# Mutations in a minibinder against a Luteimonas barstar domain protein

The target was a barstar (barnase inhibitor) domain-containing protein from Luteimonas.

Target sequence: MTDIEPGTLLADPARAGICFVDARERDAMAEAALASGLKVVTVDLSSVRDKHTLIDAIAAALEFPPESGHNWDALADSLGDLSWLPAPGYMLLLDHALALREAAPDDFRTLLEILDDATRSHASGGTPLWTMLTGTGQ

Starting binder sequence: MMKFNKVMILLNAKGEWVLLGVTDEEDITLYFKSKKKLIDFMRENGVDVEKHMKKIEKLERRLQ

Folding the sequences together gives this model.
């Protein structure tokens, strides 16, 4: 008996990761994630140009505990945890992410490394963490 | 030959192309190591390549 459920398209933790998505498909991607049972969180990076404001934007969008430190290590720990937002899986929509890549390429690279580590951490527990990087498009 | 009701195309940070397909029975995820393999698969399975080509080229430039 096949045990395939509706909305499993994005539910595979082994396949989850960081993807570039065309801006015109962002809303459809969010809908697919919701249909798959994922918690969808939007992080608007349009005004983010450095590490400090990046961490602030992510912490606010994901409701980090107030005791969380304001540094890369604390960000990595919190993204790999997310126990205060229990869900069968997560999708982070990082809107306007390419502006950060242009303004602070080293910080952007560090963010991607942290997100990749967080994805692996959640996957080991059977939980997908998808990150969708959106940009300007037609 | 698969029959897709809807297709979404992604490019992951590792440079792999991801096709997210909705079918009548189940949703599937397919990974391709190159743009050519993705396009070949789309043609072989009746997916309208021209509909998606602008998005594919935009995504490819974003990775570079």
């Amino acid at each position: 008996m096949t045990d395939i459920e509706p909305g499993t398209l994005l539910a595979d933790p082994a396949r989850a990761g960081i993807c570039f998505v065309d801006a015109r498909e962002r809303d459809a991607m969010a809908e697919a994630a919701l249909a798959s049972g994922l918690k969808v969180v939007t992080v608007d990076l349009s005004s983010v140009r450095d590490k400090h404001t990046l961490i602030d934007a992510i912490a606010a969008a994901l409701e980090f505990p107030p005791e969380s430190g304001h540094n890369w290590d604390a960000l990595a720990d919190s993204l790999g945890d997310l126990s205060w937002l229990p869900a069968p899986g997560y999708m982070l929509l990082l809107d306007h992410a390419l502006a950060l890549r242009e303004a602070a390429p080293d910080d952007f690279r560090t963010l991607l490394e942290i997100l990749d580590d967080a994805t692996r951490s959640h996957a080991s527990g059977g939980t997908p963490l998808w990150t969708m990087l959106t940009g300007t498009g037609q | 030959m698969m029959k897709f009701n809807k297709v979404m195309i992604l490019l992951n940070a590792k440079g792999e192309w991801v096709l997210l397909g909705v079918t009548d029975e189940e949703d599937i995820t397919l990974y391709f190591k190159s743009k050519k393999k993705l396009i070949d698969f789309m043609r072989e399975n009746g997916v309208d390549v021209e509909k998606h080509m602008k998005k594919i080229e935009k995504l490819e430039r974003r990775l570079q």

All structures and effects on binding described here were inferred by computation, not measured.

## Lysine in place of Leu11

The binder's first strand received lysine in place of Leu11, whose contacts were unknown because the starting design, the initial reference, could not be placed reliably on the target. The predicted effect was negative. The mutant's placement was also uncertain, leaving no contacts to explain the result.

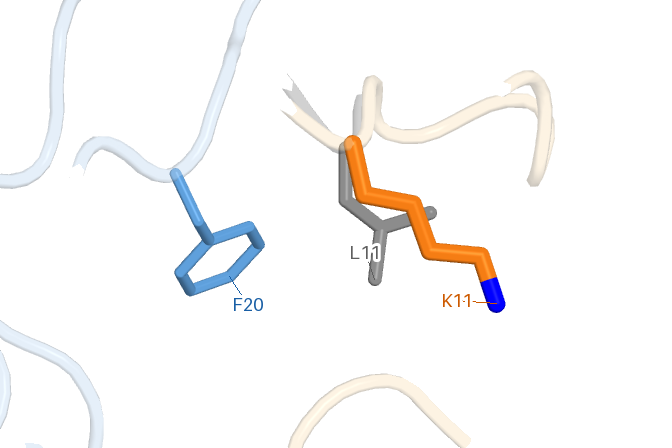
Lysine (orange) in place of binder Leu11 (gray), with target Phe20 (blue). These views use one predicted model apiece and draw its polar contacts as dashes; the discussion ignores those that don't recur across predictions.

## Glutamate in place of Lys37

This mutant carried glutamate in place of Lys37, a first-helix residue with no assignable contacts. The mutation was predicted to strengthen binding greatly, and the mutant became the reference. Glu37 made no stable contact with the target, so the benefit may have been indirect, perhaps through the binder's own fold.

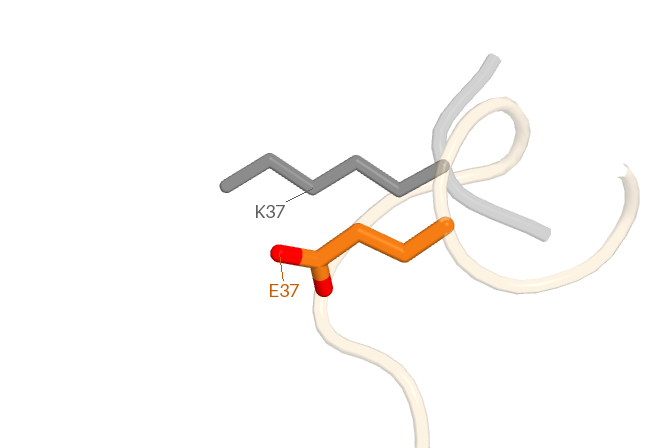
Glutamate in place of binder Lys37, with no target residue near enough to draw.

## Asparagine in place of Asp27

Asp27, in the binder's third strand, lay against target Ile4. Asparagine in its place was computed to be strongly unfavorable. Asn27 only grazed target Pro6 and Gly7. Because the two side chains are similar in size, the lost charge may have mattered for positioning this strand.

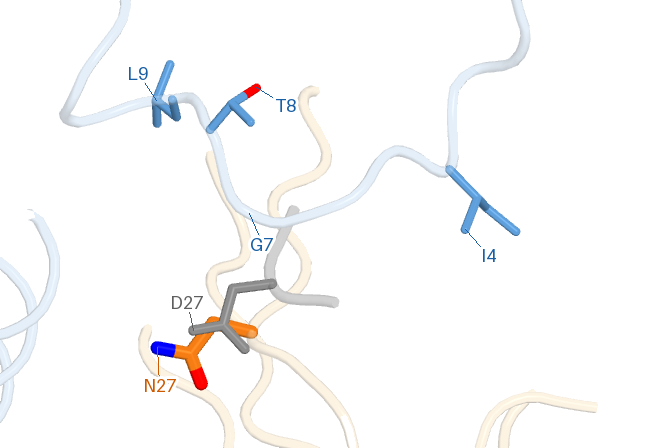
Asparagine in place of binder Asp27, with target Ile4, Gly7, Thr8 and Leu9.

## Tryptophan in place of Arg62

The binder's second helix received tryptophan in place of Arg62, which had touched target Phe20 and Leu98 and hydrogen-bonded to the backbone of target Val21. Its own backbone bonded to target Arg101. The mutation was expected to help and was carried forward.

Trp62 gave up the Val21 bond but kept the other contacts and added packing against target Ala97, Arg101, Phe108, Leu133, Thr134 and Gly135. The binder shifted, bringing its Leu11 against target Phe20 and its Arg61 backbone into a bond with target Arg101. The broad indole ring probably filled this largely nonpolar site better than a slender, charged side chain.

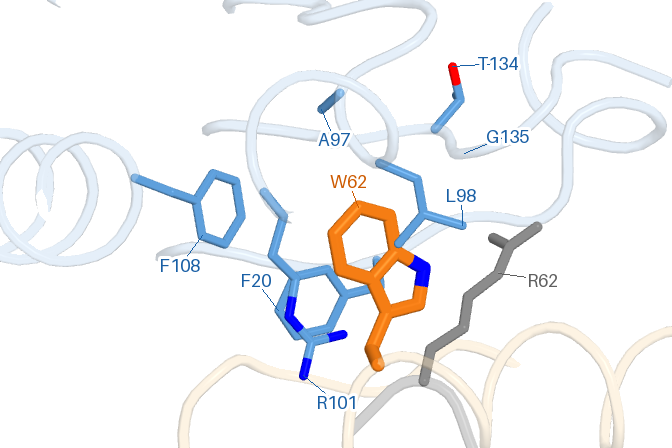
Tryptophan in place of binder Arg62, with target Phe20, Ala97, Leu98, Arg101 and Phe108.

## Leucine in place of Ala13

Binder loop residue Ala13 touched target Ile18 and Phe20 and shared a backbone hydrogen bond with the former. Leucine in its place was predicted to be harmless but offered no clear gain and was not kept. Although the binder shifted and picked up contacts elsewhere, Leu13 had the same partners, suggesting that alanine already sufficed.

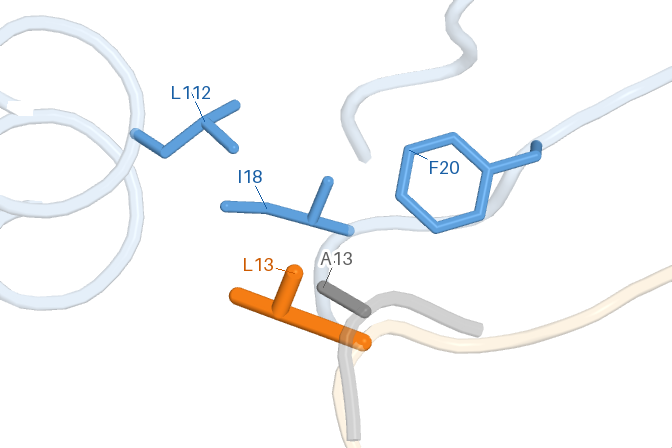
Leucine in place of binder Ala13, with target Ile18, Phe20 and Leu112.

## Tryptophan in place of Leu11

In the reference, binder Leu11 rested against target Phe20, and their backbones were hydrogen-bonded. Tryptophan in its place was predicted to weaken binding severely. Trp11 still touched Phe20, but the backbone bond disappeared, as did the contact between binder Leu10 and target Met29. The bulky ring may have pried the paired strands apart.

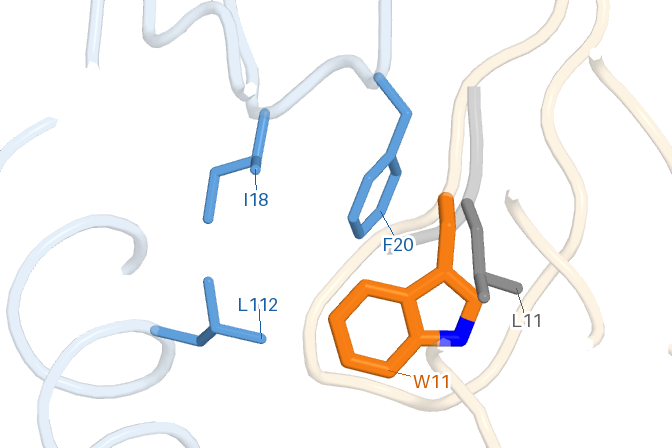
Tryptophan in place of binder Leu11, with the earlier binder overlaid on the new pose and target Ile18, Phe20 and Leu112.

## Valine in place of Trp62

This mutant had valine in place of binder Trp62, which occupied the site around target Phe20, Leu98 and Phe108. The predicted effect was strongly negative. Val62 retained the backbone bond to target Arg101 but packed only against Phe20 and Leu98. The binder moved, losing the Leu11 packing and Arg61 bond that had accompanied tryptophan. Valine, though hydrophobic, was probably too short for the site.

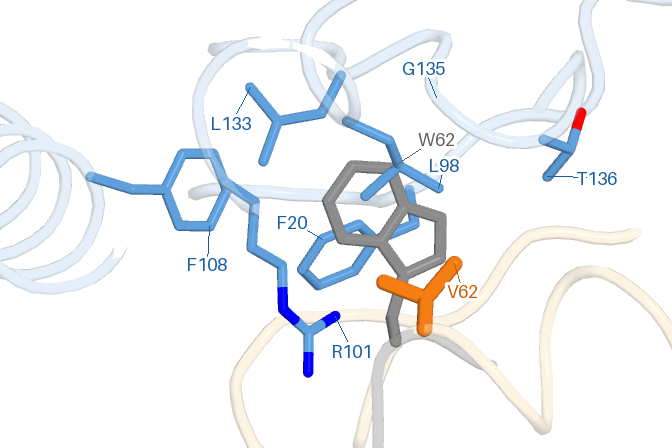
Valine in place of binder Trp62, with target Phe20, Leu98, Arg101, Phe108 and Leu133.

## Alanine in place of Leu63

Leu63, in the binder's second helix, only brushed target Arg101. Alanine in its place was expected to hurt considerably. Ala63 met target Phe20 in a shifted arrangement, and binder Tyr31 reached target Arg15. However, binder Leu11 stopped packing against Phe20, and target Arg101 lost its bond with binder Arg61 and its packing with Trp62. Leucine may have helped seat the helix.

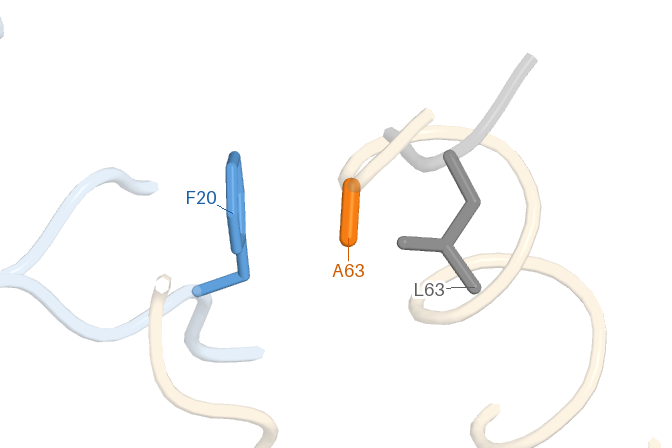
Alanine in place of binder Leu63, with target Phe20.

## Tryptophan in place of Arg61

Binder Arg61, in the same helix, hydrogen-bonded to target Arg101 through its backbone. Tryptophan in its place was computed to be neutral, and the reference stood. Trp61 preserved the bond and added contact with target Leu98, suggesting that this position contributed mainly through its backbone.

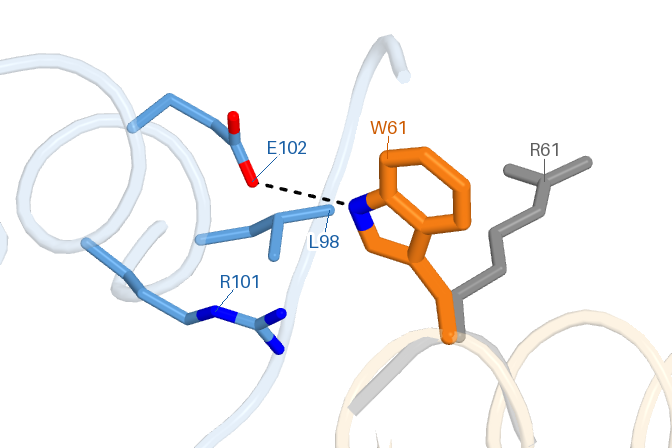
Tryptophan in place of binder Arg61, with target Leu98, Arg101 and Glu102.

## Isoleucine in place of Val22

The binder's second strand received isoleucine in place of Val22, which touched target Ile4. Predicted binding was essentially unchanged, so valine stayed. Ile22 had no consistent target partner, while binder Lys55 gained contact with target Arg24. These differences may have been minor or offset each other.

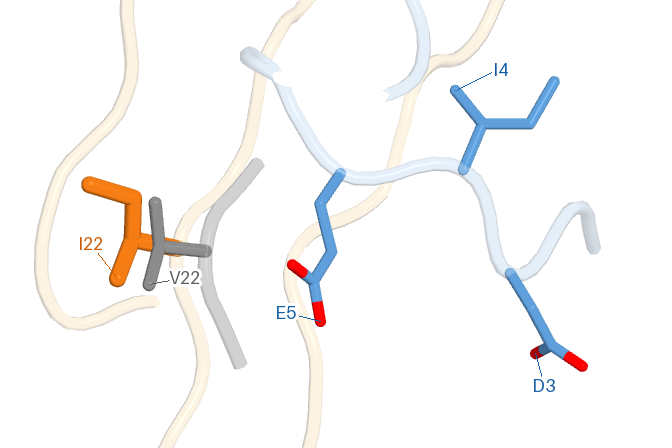
Isoleucine in place of binder Val22, with target Asp3, Ile4 and Glu5.

## Arginine in place of Leu10

Leu10, in the binder's first strand, nestled among target Cys19, Val21 and Met29. Arginine in its place was predicted to be very harmful. The mutant could no longer be positioned reliably, plausibly because this hydrophobic patch could not accommodate a charge.

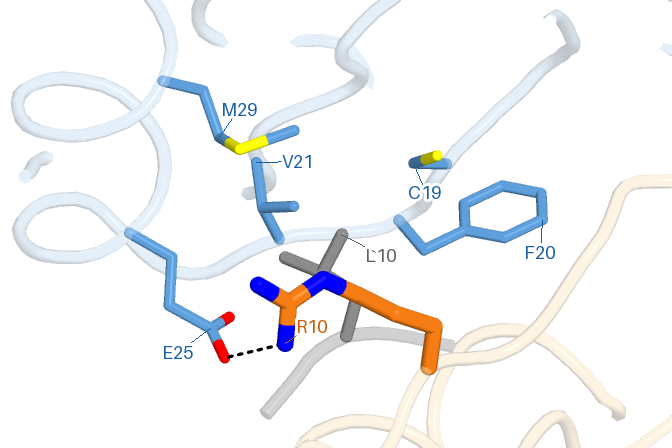
Arginine in place of binder Leu10, with target Cys19, Phe20, Val21, Glu25 and Met29.

## Glutamate in place of Gln64

The binder's terminal residue, Gln64, made marginal contact with target Arg101. Glutamate in its place had a negligible predicted effect and was not retained. Glu64 bonded to Arg101 through its backbone and formed no salt bridge, which may explain why the added charge made little difference.

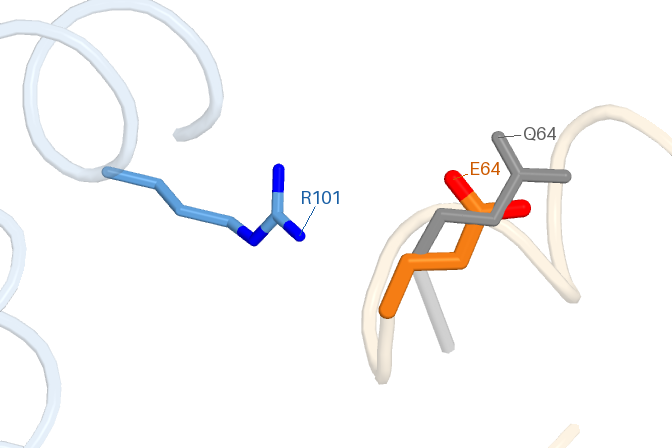
Glutamate in place of binder Gln64, with target Arg101.

## Arginine in place of Thr29

This mutant carried arginine in place of Thr29, which sat in the binder's third strand against target Leu9. The mutation was computed to be unfavorable. Arg29 kept that contact but also lay against target Arg15, and binder Leu10 lost touch with target Met29. Repulsion between the two arginines was a likely cause.

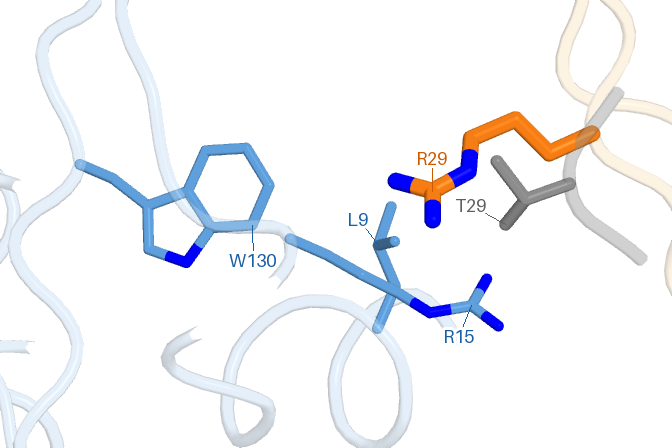
Arginine in place of binder Thr29, with target Leu9, Arg15 and Trp130.

## Isoleucine in place of Val18

Val18, in the binder's second strand, had no persistent target contact. With isoleucine in its place, the predicted effect was positive, and this mutant became the reference. The new side chain lightly touched target Leu9 and Cys19, while binder Tyr31 and Leu63 gained contacts with target Arg15 and Phe20, respectively. The extra carbon may have improved the hydrophobic fit.

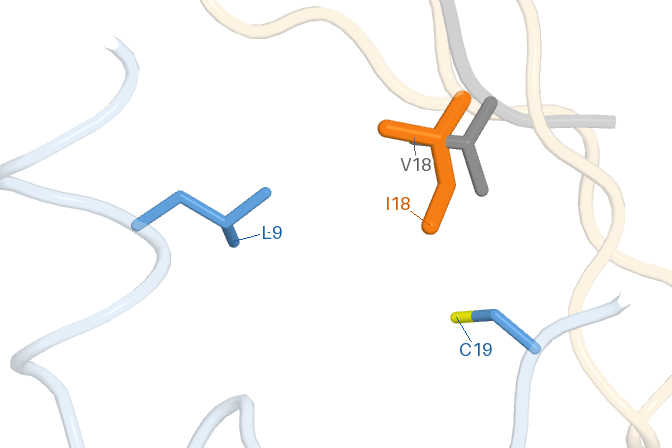
Isoleucine in place of binder Val18, with target Leu9 and Cys19.

## Valine in place of Ile28

The binder's third strand received valine in place of Ile28, which lacked a stable target partner. The mutation was expected neither to help nor to hurt and was not adopted. Val28 likewise stayed clear of the target, consistent with a conservative change outside the interface.

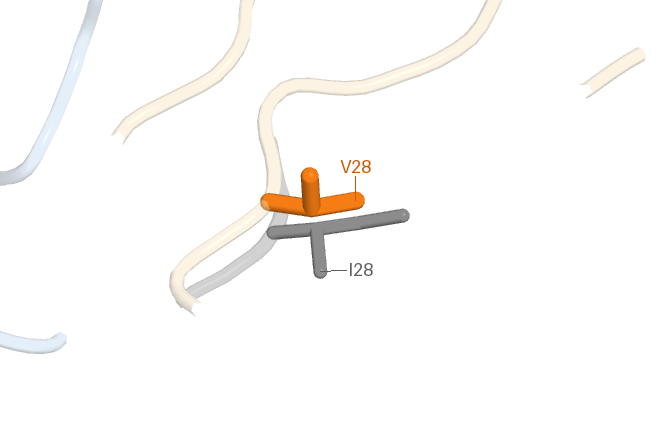
Valine in place of binder Ile28, with no target residue close enough to show.

## Arginine in place of Trp62

Binder Trp62 still packed against target residues including Phe20, Leu98 and Phe108. Restoring arginine in its place was predicted to weaken binding. Arg62 regained the bond to the target Val21 backbone but packed only against Phe20 and Leu98. The shifted binder gained contacts through its Met8 and Ile9 while losing its Leu11 packing and Arg61 bond. The gains apparently could not replace the ring's broad coverage.

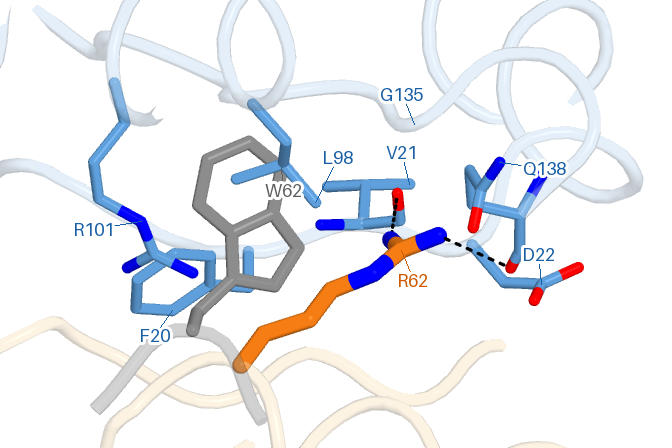
Arginine in place of binder Trp62, with target Phe20, Val21, Leu98 and Arg101.

## Isoleucine in place of Val18, glutamate in place of Lys37 and tryptophan in place of Arg62

The best design combined these three mutations. Its interface was modelled with confidence, and its predicted binding was far better than that of the starting design.

Final binder sequence: MMKFNKVMILLNAKGEWILLGVTDEEDITLYFKSKKELIDFMRENGVDVEKHMKKIEKLERWLQ

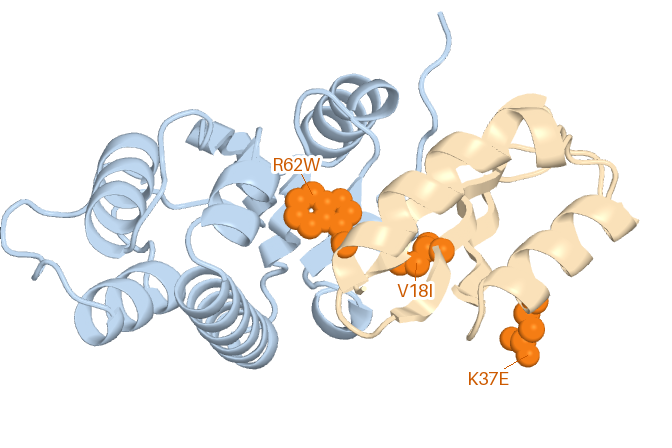
The final complex, with the target pale blue, the binder pale orange and side chains differing from the start as orange spheres.

Overall, the predictions favored a hydrophobic interface centered on target Phe20. Binder Leu11 and Ala13 paired with the target backbone at Phe20 and Ile18, while binder Leu10 covered target Val21 and Met29. The binder's second helix added Leu59, Trp62 and Leu63 around Phe20, backbone bonds to target Arg101, and a salt bridge from Lys55 to target Glu25.

In the binder, the predictions favored a large aromatic side chain at position 62, leucines at 10, 11 and 63, isoleucine at 18 and, for less evident reasons, acidic residues at 27 and 37. They disfavored positive charge at 10, 11 and 29, a bulky ring at 11, and small side chains at 62 and 63. The mutations tried at 13, 22, 28, 61 and 64 were tolerated without predicted benefit.